Scientist: The site on this bacterial IPT/TIG domain-containing protein mixes a run of aspartates with arginines and exposed aromatic rings. How does an antibody Fv satisfy both kinds of charge while covering the nonpolar surface? These are the starting sequences.

Target: MLSALLLIACTAAPPTVDAVSPAEGQPGDAVKILGDQLVEGTTATLGGQPVDGLTVRGLTLMEGKVPAGLAPGPVELVVTAPDGQSARKAAAFEVKGAPKEEVPCGGDYTAYSAVATDQQVIKLDRFYKKPKESREVIELHFRDIEAIEYQARVMDDGAWCSAILIRMKDGGRYLFDDDHDVDLKDRAQEIAQGIGRGIDVLAEEPRPEPEAE

Starting Fv: VH: DVQLQESGPSLVKPSQTLSLTCSVTGDSRRSKMWSWIRKFPGNRLEYMGYVYIDGVTKYNPSLKSRISITRDTSKNQYYLDLNSVTTEDTATYYCANRNLKYWGQGTLVTVSA VL: DIVLTQSPATLSVTPGNSVSLSCRASQSVDDWLHWYQQKSHESPRLLIKFVSESLSGIPSRFSGSGSGTDFTLSINSVETEDFGMYFCQQSKEFPYTFGGGTKLEIK

Predicted complex (target, then binder):
Amino acid sequence: MLSALLLIACTAAPPTVDAVSPAEGQPGDAVKILGDQLVEGTTATLGGQPVDGLTVRGLTLMEGKVPAGLAPGPVELVVTAPDGQSARKAAAFEVKGAPKEEVPCGGDYTAYSAVATDQQVIKLDRFYKKPKESREVIELHFRDIEAIEYQARVMDDGAWCSAILIRMKDGGRYLFDDDHDVDLKDRAQEIAQGIGRGIDVLAEEPRPEPEAE
Amino acid sequence: DVQLQESGPSLVKPSQTLSLTCSVTGDSRRSKMWSWIRKFPGNRLEYMGYVYIDGVTKYNPSLKSRISITRDTSKNQYYLDLNSVTTEDTATYYCANRNLKYWGQGTLVTVSA
Amino acid sequence: DIVLTQSPATLSVTPGNSVSLSCRASQSVDDWLHWYQQKSHESPRLLIKFVSESLSGIPSRFSGSGSGTDFTLSINSVETEDFGMYFCQQSKEFPYTFGGGTKLEIK
Repeated sequence: MLSALLLIACTAAPPTVDAVSPAEGQPGDAVKILGDQLVEGTTATLGGQPVDGLTVRGLTLMEGKVPAGLAPGPVELVVTAPDGQSARKAAAFEVKGAPKEEVPCGGDYTAYSAVATDQQVIKLDRFYKKPKESREVIELHFRDIEAIEYQARVMDDGAWCSAILIRMKDGGRYLFDDDHDVDLKDRAQEIAQGIGRGIDVLAEEPRPEPEAE
Repeated sequence: DVQLQESGPSLVKPSQTLSLTCSVTGDSRRSKMWSWIRKFPGNRLEYMGYVYIDGVTKYNPSLKSRISITRDTSKNQYYLDLNSVTTEDTATYYCANRNLKYWGQGTLVTVSA
Repeated sequence: DIVLTQSPATLSVTPGNSVSLSCRASQSVDDWLHWYQQKSHESPRLLIKFVSESLSGIPSRFSGSGSGTDFTLSINSVETEDFGMYFCQQSKEFPYTFGGGTKLEIK
């Protein structure tokens, strides 16, 4: 009787949560959980999935990694103390979709890329076959574009590739067009002139010499 | 796979406009650029110019302002207009894709009075 | 414009023999040189791109070599189906240009 009352009095403070830092990321990214009364043995979930490698770092901080199995979008944080008391924060973390690798000549989708001058946008209309058939439409407004990037380089598999990328003012980069057989430099220059932006030549490697294989 | 077919009149009078259509079927959504090439009597080939699906064009300077290449992406068709033709424009006309791997069958156009 | 000069204009060969076709550019085209075959009443067929890269389905008896301004298409052991016109084409500089062609004919 006395021991039960004493335990309740000593451990009755509920946890609180303030934030997840960073507030967005992908599965596997490191995160910090900020709050109070985060005692040893406290657990945490993001979107109902246990935070990986969770470590309590004092009463106000836990560290871990974004769990797998999360759909993109905002997810709830729930922390649960060893005594079963819990705290929740709705939309505490934004799960980003699977990373899109803008790999020139990578072949992951079929693209219809166009400059729509009347609308002042570059349109990227992408068709994916895997993991299932899907379509992604990306519109890049001219006013948000910093520069057109051009590169021609020998890729890791030995194939030469010419590519045009769009660099956004916010740091985003998007593949516009690529080709193994056609140099896209003139096209890149024409796009840059047409939208009133500069062109950055990132690489101009020659096609590899034919040699004994 | 990608199939190209040229169509239009086989006979055009001097000073008229030669107008041809390239109809594309198959996996054409990957191709972003289409070319026109012609072959004169005597086996001389001439690259005439190209059009991107967003309407951007580039023309052989030898054709100056006589050439116009346009498109209708909803029909997947690409058009060649050559103005003020002479008998020297008699040729077989081809459309082709960006890297000149896929060619149409060609259409002979004779310019004669 | 870059001029491509093909020689000889006509090449007569007995099937089974080997031949070489020449293409010379008026200025360097690096490796932006391609070879086409055109048989009577057919469209041009791309055989070799970038000097020496054979397209899928092209018989191994066709090979290309050269660099800069001098290029060669070689046909080892010519077969009767090989007779026709052969053109080189450069894509280094717009306007793209074609050679005048070599007619390969039966001796």

Colleague: We can compare mutants, each built on the best design so far, the parent sequence. All structures and binding outcomes here come from computation, not measurement. HC and LC mark the binder's heavy and light chains, each numbered sequentially.

Scientist: What does HC aspartate 54 to isoleucine, with LC aspartate 31 to asparagine, do to affinity?

Colleague: It lowers predicted affinity sharply. In the parent, HC Asp54 rests on target Ala114, hydrogen-bonds to the Val115 backbone and forms a salt bridge with Arg187, while LC Asp31 pairs with target Arg207. The mutant has no reliable pose. Isoleucine cannot make those polar bonds, but either replacement could contribute.

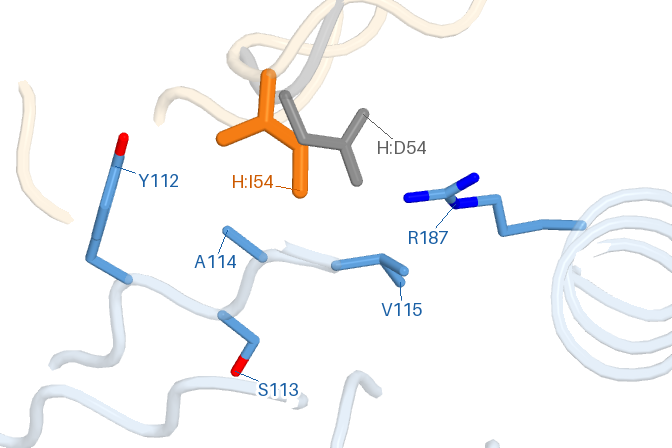
HC aspartate 54 to isoleucine, overlaid on the parent's pose near target Ala114, Val115 and Arg187, with the old side chain gray, the new orange and the target blue. Here and below, any dashes link polar atoms that lie close in one sampled model; the discussion ignores those that don't recur across predictions.

Scientist: Is binding preserved, improved or reduced by LC phenylalanine 50 to leucine?

Colleague: Reduced, by prediction. LC Phe50 lies against target Asp181 and Arg207, and the leucine mutant's placement is uncertain. A flat ring probably suits arginine's planar guanidinium group better than a branched chain does.

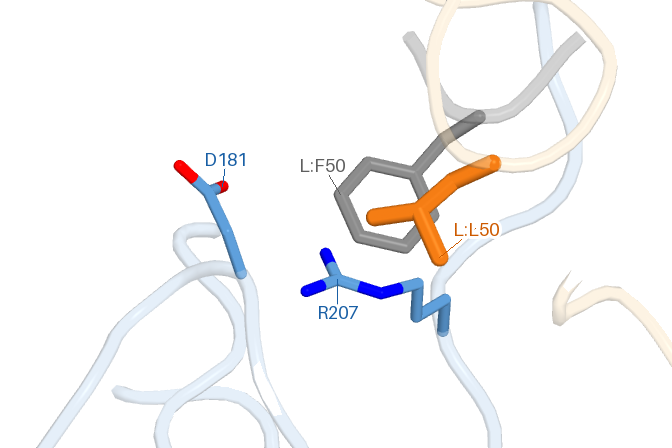
LC phenylalanine 50 to leucine beside target Asp181 and Arg207.

Scientist: Which binds more tightly, the parent or the HC arginine 98 to lysine mutant?

Colleague: The parent is predicted to. HC Arg98, in CDR-H3, bridges target Asp177 and Asp179 and touches Val182. Lysine keeps the charge but yields no dependable pose, so arginine's broader spread of hydrogen-bond donors may be needed to hold both carboxylates.

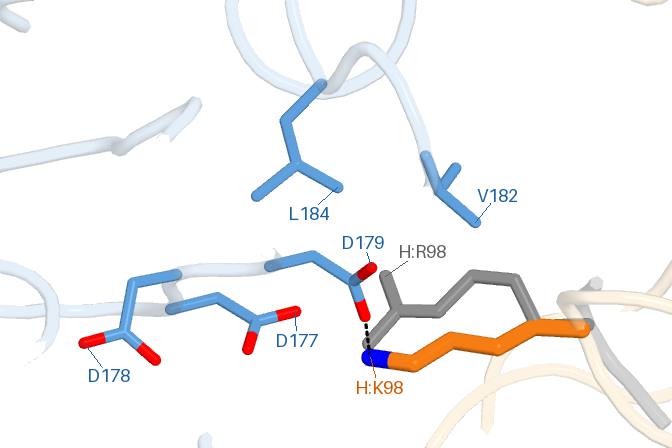
HC arginine 98 to lysine near target Asp177, Asp179 and Val182.

Scientist: Does HC arginine 98 to lysine, together with HC asparagine 99 to tryptophan, enhance affinity?

Colleague: No, predicted affinity is greatly diminished, again without a trustworthy pose. This is worse than the lysine alone, which implicates the tryptophan. HC Asn99 hydrogen-bonds to target Asp181, and a bulky indole may not fit there.

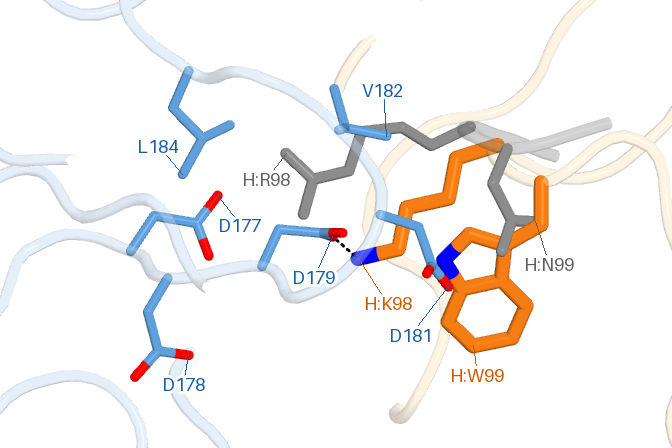
HC arginine 98 to lysine and asparagine 99 to tryptophan near target Asp177, Asp179 and Asp181.

Scientist: Does binding go down after HC isoleucine 53 to phenylalanine and HC valine 56 to tyrosine?

Colleague: No, it is predicted to go up, and this becomes the parent sequence. HC Phe53 meets target Tyr112, as the isoleucine does. HC Tyr56 keeps the valine's contact with target Arg187 and also reaches Glu190 on the same helix, and HC Lys32 gains a salt bridge to target Asp178. The larger rings plausibly cover more surface, though neither earns the credit alone.

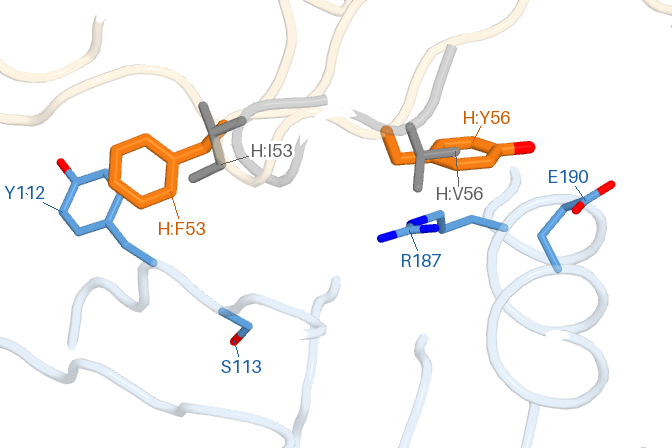
HC valine 56 to tyrosine and isoleucine 53 to phenylalanine with target Tyr112, Arg187 and Glu190.

Scientist: What does LC phenylalanine 50 to serine do to affinity?

Colleague: It lowers the computed affinity. Serine hydrogen-bonds to target Arg207 but gives up the ring's packing against that residue and Asp181. With leucine also falling short, the aromatic face seems to be what counts.

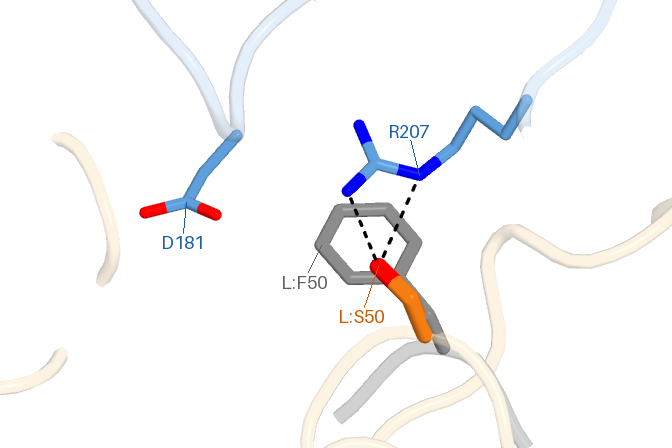
LC phenylalanine 50 to serine beside target Asp181 and Arg207.

Scientist: Is binding preserved, improved or reduced by LC aspartate 31 to asparagine alone?

Colleague: Improved, in the model, so it is carried forward. In this parent, LC Asp31 only leans on target Arg207, without a salt bridge. Asparagine hydrogen-bonds to the target Pro208 backbone, probably because its amide can donate to a carbonyl, which a carboxylate cannot. That points to HC Ile54 as the trouble in the first mutant, although the parent differs.

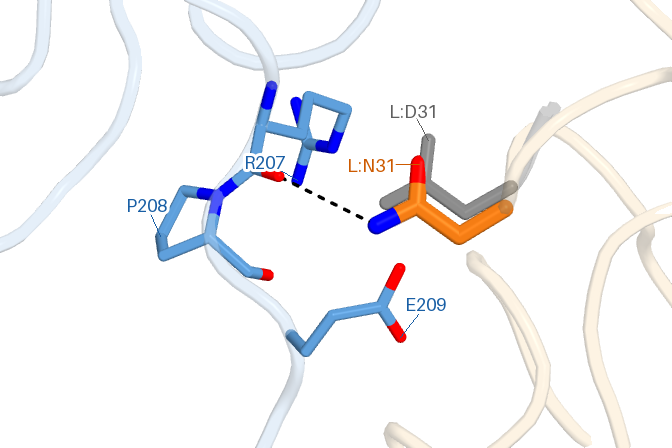
LC aspartate 31 to asparagine near target Arg207, Pro208 and Glu209.

Scientist: Compare the parent with HC serine 28 to glutamine plus LC tryptophan 32 to asparagine. Which binds more tightly?

Colleague: The predictions favor the parent. HC Ser28 only grazes target Tyr112, whereas LC Trp32 packs against target Trp160, Asp183 and Arg207. Neither new residue holds a contact, and LC Asn31 loses its backbone bond. Removing the broad indole is the likelier cause.

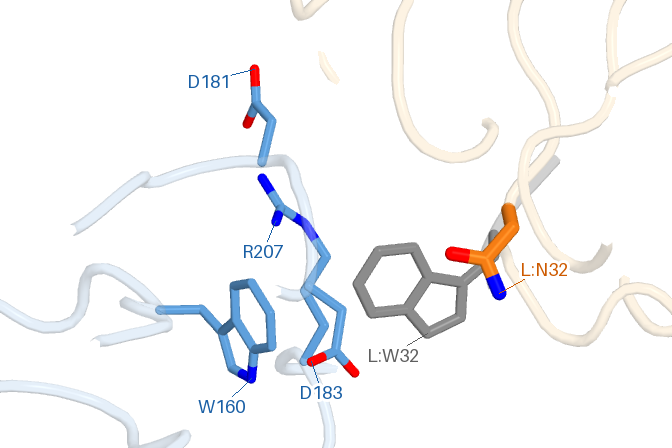
LC tryptophan 32 to asparagine near target Trp160, Asp183 and Arg207.

Scientist: Does HC arginine 30 to phenylalanine, with HC phenylalanine 53 to isoleucine, enhance affinity?

Colleague: No, predicted affinity is comparable, and the parent stays. HC Phe30 keeps the backbone hydrogen bond to target Tyr112 but packs on Thr110 instead of that tyrosine. HC Ile53 still meets Tyr112, and HC Arg98 adds a bond to the target Asp178 backbone and packing on Asp179. Both positions may be tolerant, or the effects may cancel.

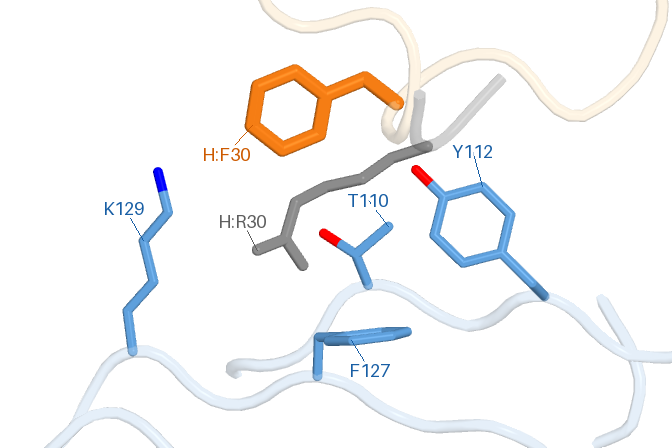
HC arginine 30 to phenylalanine near target Thr110 and Tyr112.

Scientist: Does binding fall with HC arginine 30 to tyrosine and HC methionine 33 to glutamine?

Colleague: No, it is expected to rise, and both replacements join the parent sequence. The contacts do not explain why. HC Tyr30 only brushes target Tyr112, losing the arginine's packing and the backbone bond, and neither residue at HC 33 engages the target steadily.

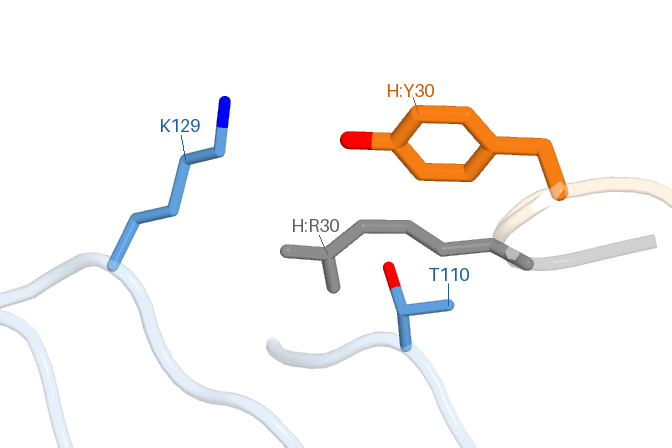
HC arginine 30 to tyrosine near target Thr110 and Lys129, with the old binder overlaid on the new pose.

Scientist: What do HC tyrosine 52 to tryptophan and LC tryptophan 32 to aspartate do to affinity?

Colleague: They lower it steeply, by prediction. HC Tyr52 packs on target Phe176 and Arg187 and hydrogen-bonds to Asp177. Tryptophan extends the packing to Asp177 and Leu184 but drops that bond. LC Asp32 loses all the indole's contacts and puts an acid near target Asp183, and the LC Asn31 bond disappears again. Both sites may contribute.

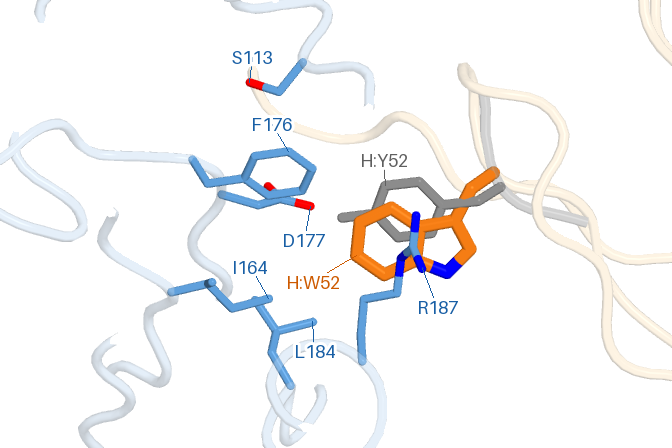
HC tyrosine 52 to tryptophan among target Phe176, Asp177, Leu184 and Arg187.

Scientist: Is binding preserved, improved or reduced by HC arginine 29 to leucine with HC glutamine 33 to phenylalanine?

Colleague: Predicted binding is reduced. Leucine removes a positive charge close to target Lys129, and HC Tyr30 gains a backbone bond to target Tyr112, both of which sound helpful. Neither new side chain has a lasting target contact, so the loss is unexplained.

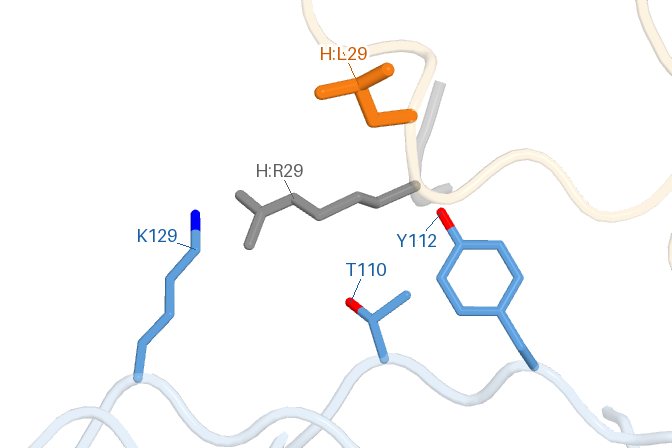
HC arginine 29 to leucine near target Thr110, Tyr112 and Lys129.

Scientist: Which binds more tightly, the parent or the mutant with HC tyrosine 52 to arginine and LC tyrosine 96 to histidine?

Colleague: The parent, as modelled. HC Arg52 forms a salt bridge with target Asp177 and bonds to the Ser113 backbone, but it gives up the ring's packing and brings like charge close to Arg187. LC His96 loses a faint contact with target Val182. I suspect position 52, where tyrosine serves the acid without repelling the arginine.

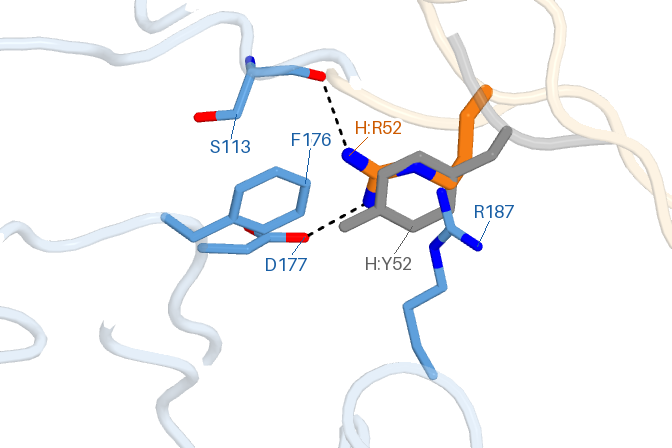
HC tyrosine 52 to arginine near target Ser113, Phe176, Asp177 and Arg187.

Scientist: Does LC asparagine 31 to threonine, with LC glutamate 53 to arginine, enhance affinity?

Colleague: No, computed affinity is diminished. LC Thr31 trades the target Pro208 hydrogen bond for packing on Pro210. LC Arg53 forfeits glutamate's salt bridge with target Arg207 and hardly reaches Pro208. HC Tyr30 picks up its backbone bond to target Tyr112, but that apparently cannot offset these losses.

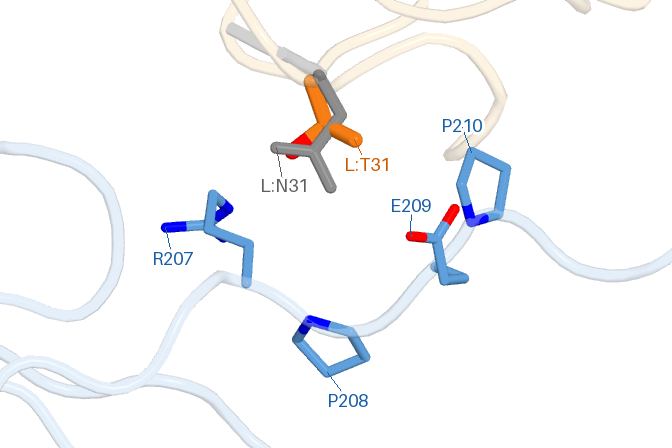
LC asparagine 31 to threonine near target Arg207, Pro208 and Pro210.

Scientist: Does binding go down after HC arginine 29 to phenylalanine and HC glutamine 33 to phenylalanine?

Colleague: Yes, it is predicted to drop. HC Phe29 removes the like charge near target Lys129 and just skims Tyr112, while HC Phe33 finds no stable partner. Both mutants with Phe33 fare worse, perhaps through altered loop shape, but both also lack HC Arg29, so the cause stays open.

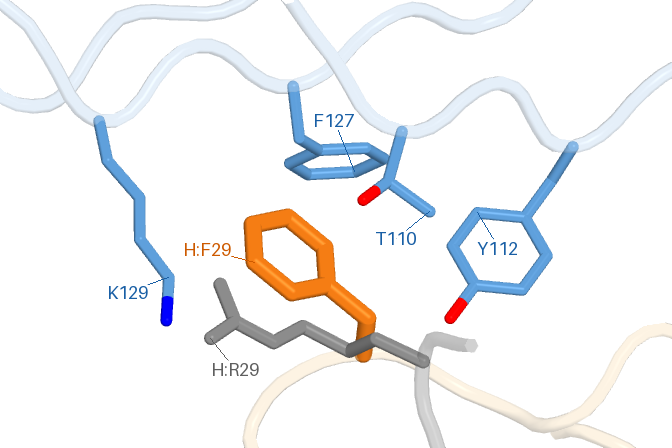
HC arginine 29 to phenylalanine near target Tyr112 and Lys129.

Scientist: What do HC aspartate 54 to tryptophan and LC asparagine 31 to aspartate do to affinity?

Colleague: They lower predicted affinity greatly and leave no credible pose. Tryptophan removes the small carboxylate linking target Val115 and Arg187, and LC Asp31 undoes an earlier gain. Both mutants lacking HC Asp54 fare very badly, which suggests it is an anchor, though neither changes it alone.

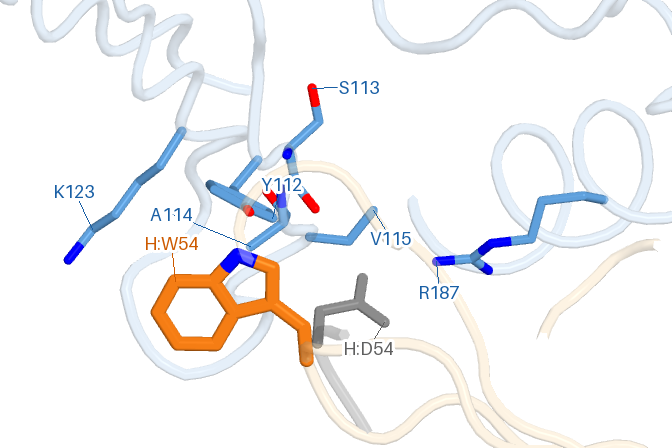
HC aspartate 54 to tryptophan, overlaid on the parent's pose near target Ala114, Val115 and Arg187.

Scientist: Is binding preserved, improved or reduced by HC tyrosine 56 to arginine with LC glutamate 53 to aspartate?

Colleague: Strongly reduced, in the predictions, and the pose is uncertain. HC Tyr56 covers target Arg187 and Glu190; an arginine might attract the latter but repel the former. LC Asp53 keeps its charge but may be too short to reach target Arg207. The two effects cannot be separated.

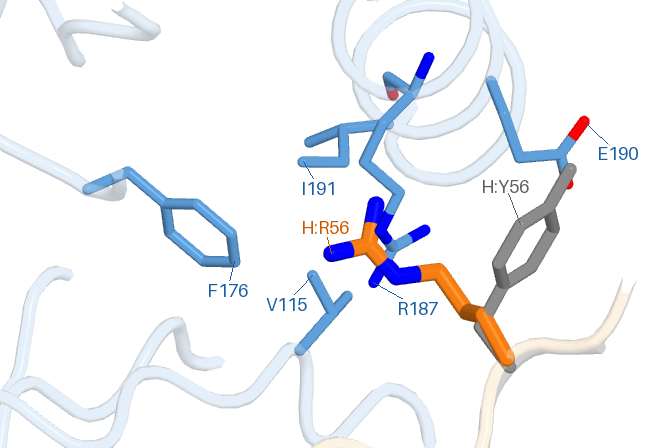
HC tyrosine 56 to arginine, overlaid on the parent's pose near target Arg187 and Glu190.

Scientist: Which design comes out best overall?

Colleague: The one with HC Tyr30, Gln33, Phe53 and Tyr56 and LC Asn31. It is predicted to bind far better than the start, with moderate confidence in the modelled interface.

Final Fv: VH: DVQLQESGPSLVKPSQTLSLTCSVTGDSRYSKQWSWIRKFPGNRLEYMGYVYFDGYTKYNPSLKSRISITRDTSKNQYYLDLNSVTTEDTATYYCANRNLKYWGQGTLVTVSA VL: DIVLTQSPATLSVTPGNSVSLSCRASQSVDNWLHWYQQKSHESPRLLIKFVSESLSGIPSRFSGSGSGTDFTLSINSVETEDFGMYFCQQSKEFPYTFGGGTKLEIK

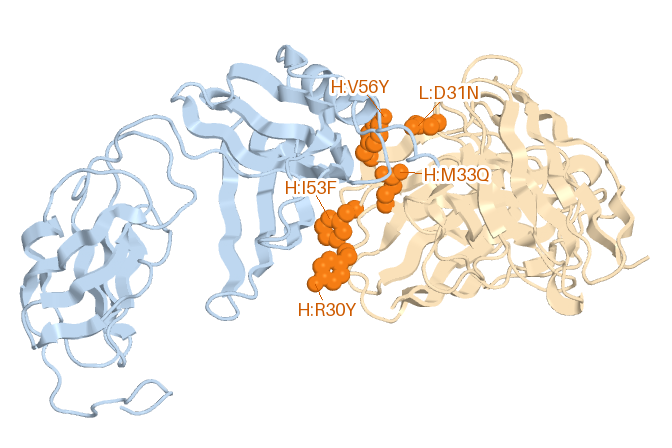
The final complex, with the target pale blue, the binder pale orange and side chains that differ from the start as orange spheres.

Scientist: So what does this target want from a binder?

Colleague: The predictions favor rings and acids together around each target arginine: HC Tyr52, Tyr56 and Asp54 at Arg187, and LC Trp32, Phe50 and Glu53 at Arg207. They favor arginine at HC 98 to span target Asp177 and Asp179, and asparagines at HC 99 and LC 31 to bond with target Asp181 and the Pro208 backbone. HC Lys32, HC Lys58 and LC Lys49 also pair with target aspartates, though their importance is untested. HC 53 appears to accept either hydrophobic residue tried against target Tyr112, and the benefit of HC Tyr30 with Gln33 remains unexplained.

They disfavor removing the LC rings at 32 and 50, putting bulky or nonpolar groups at HC 54 and 99, and placing positive charge beside the target's arginines. Even lysine at HC 98 is predicted to cost affinity, so matching charge appears to be insufficient without matching shape and hydrogen bonds.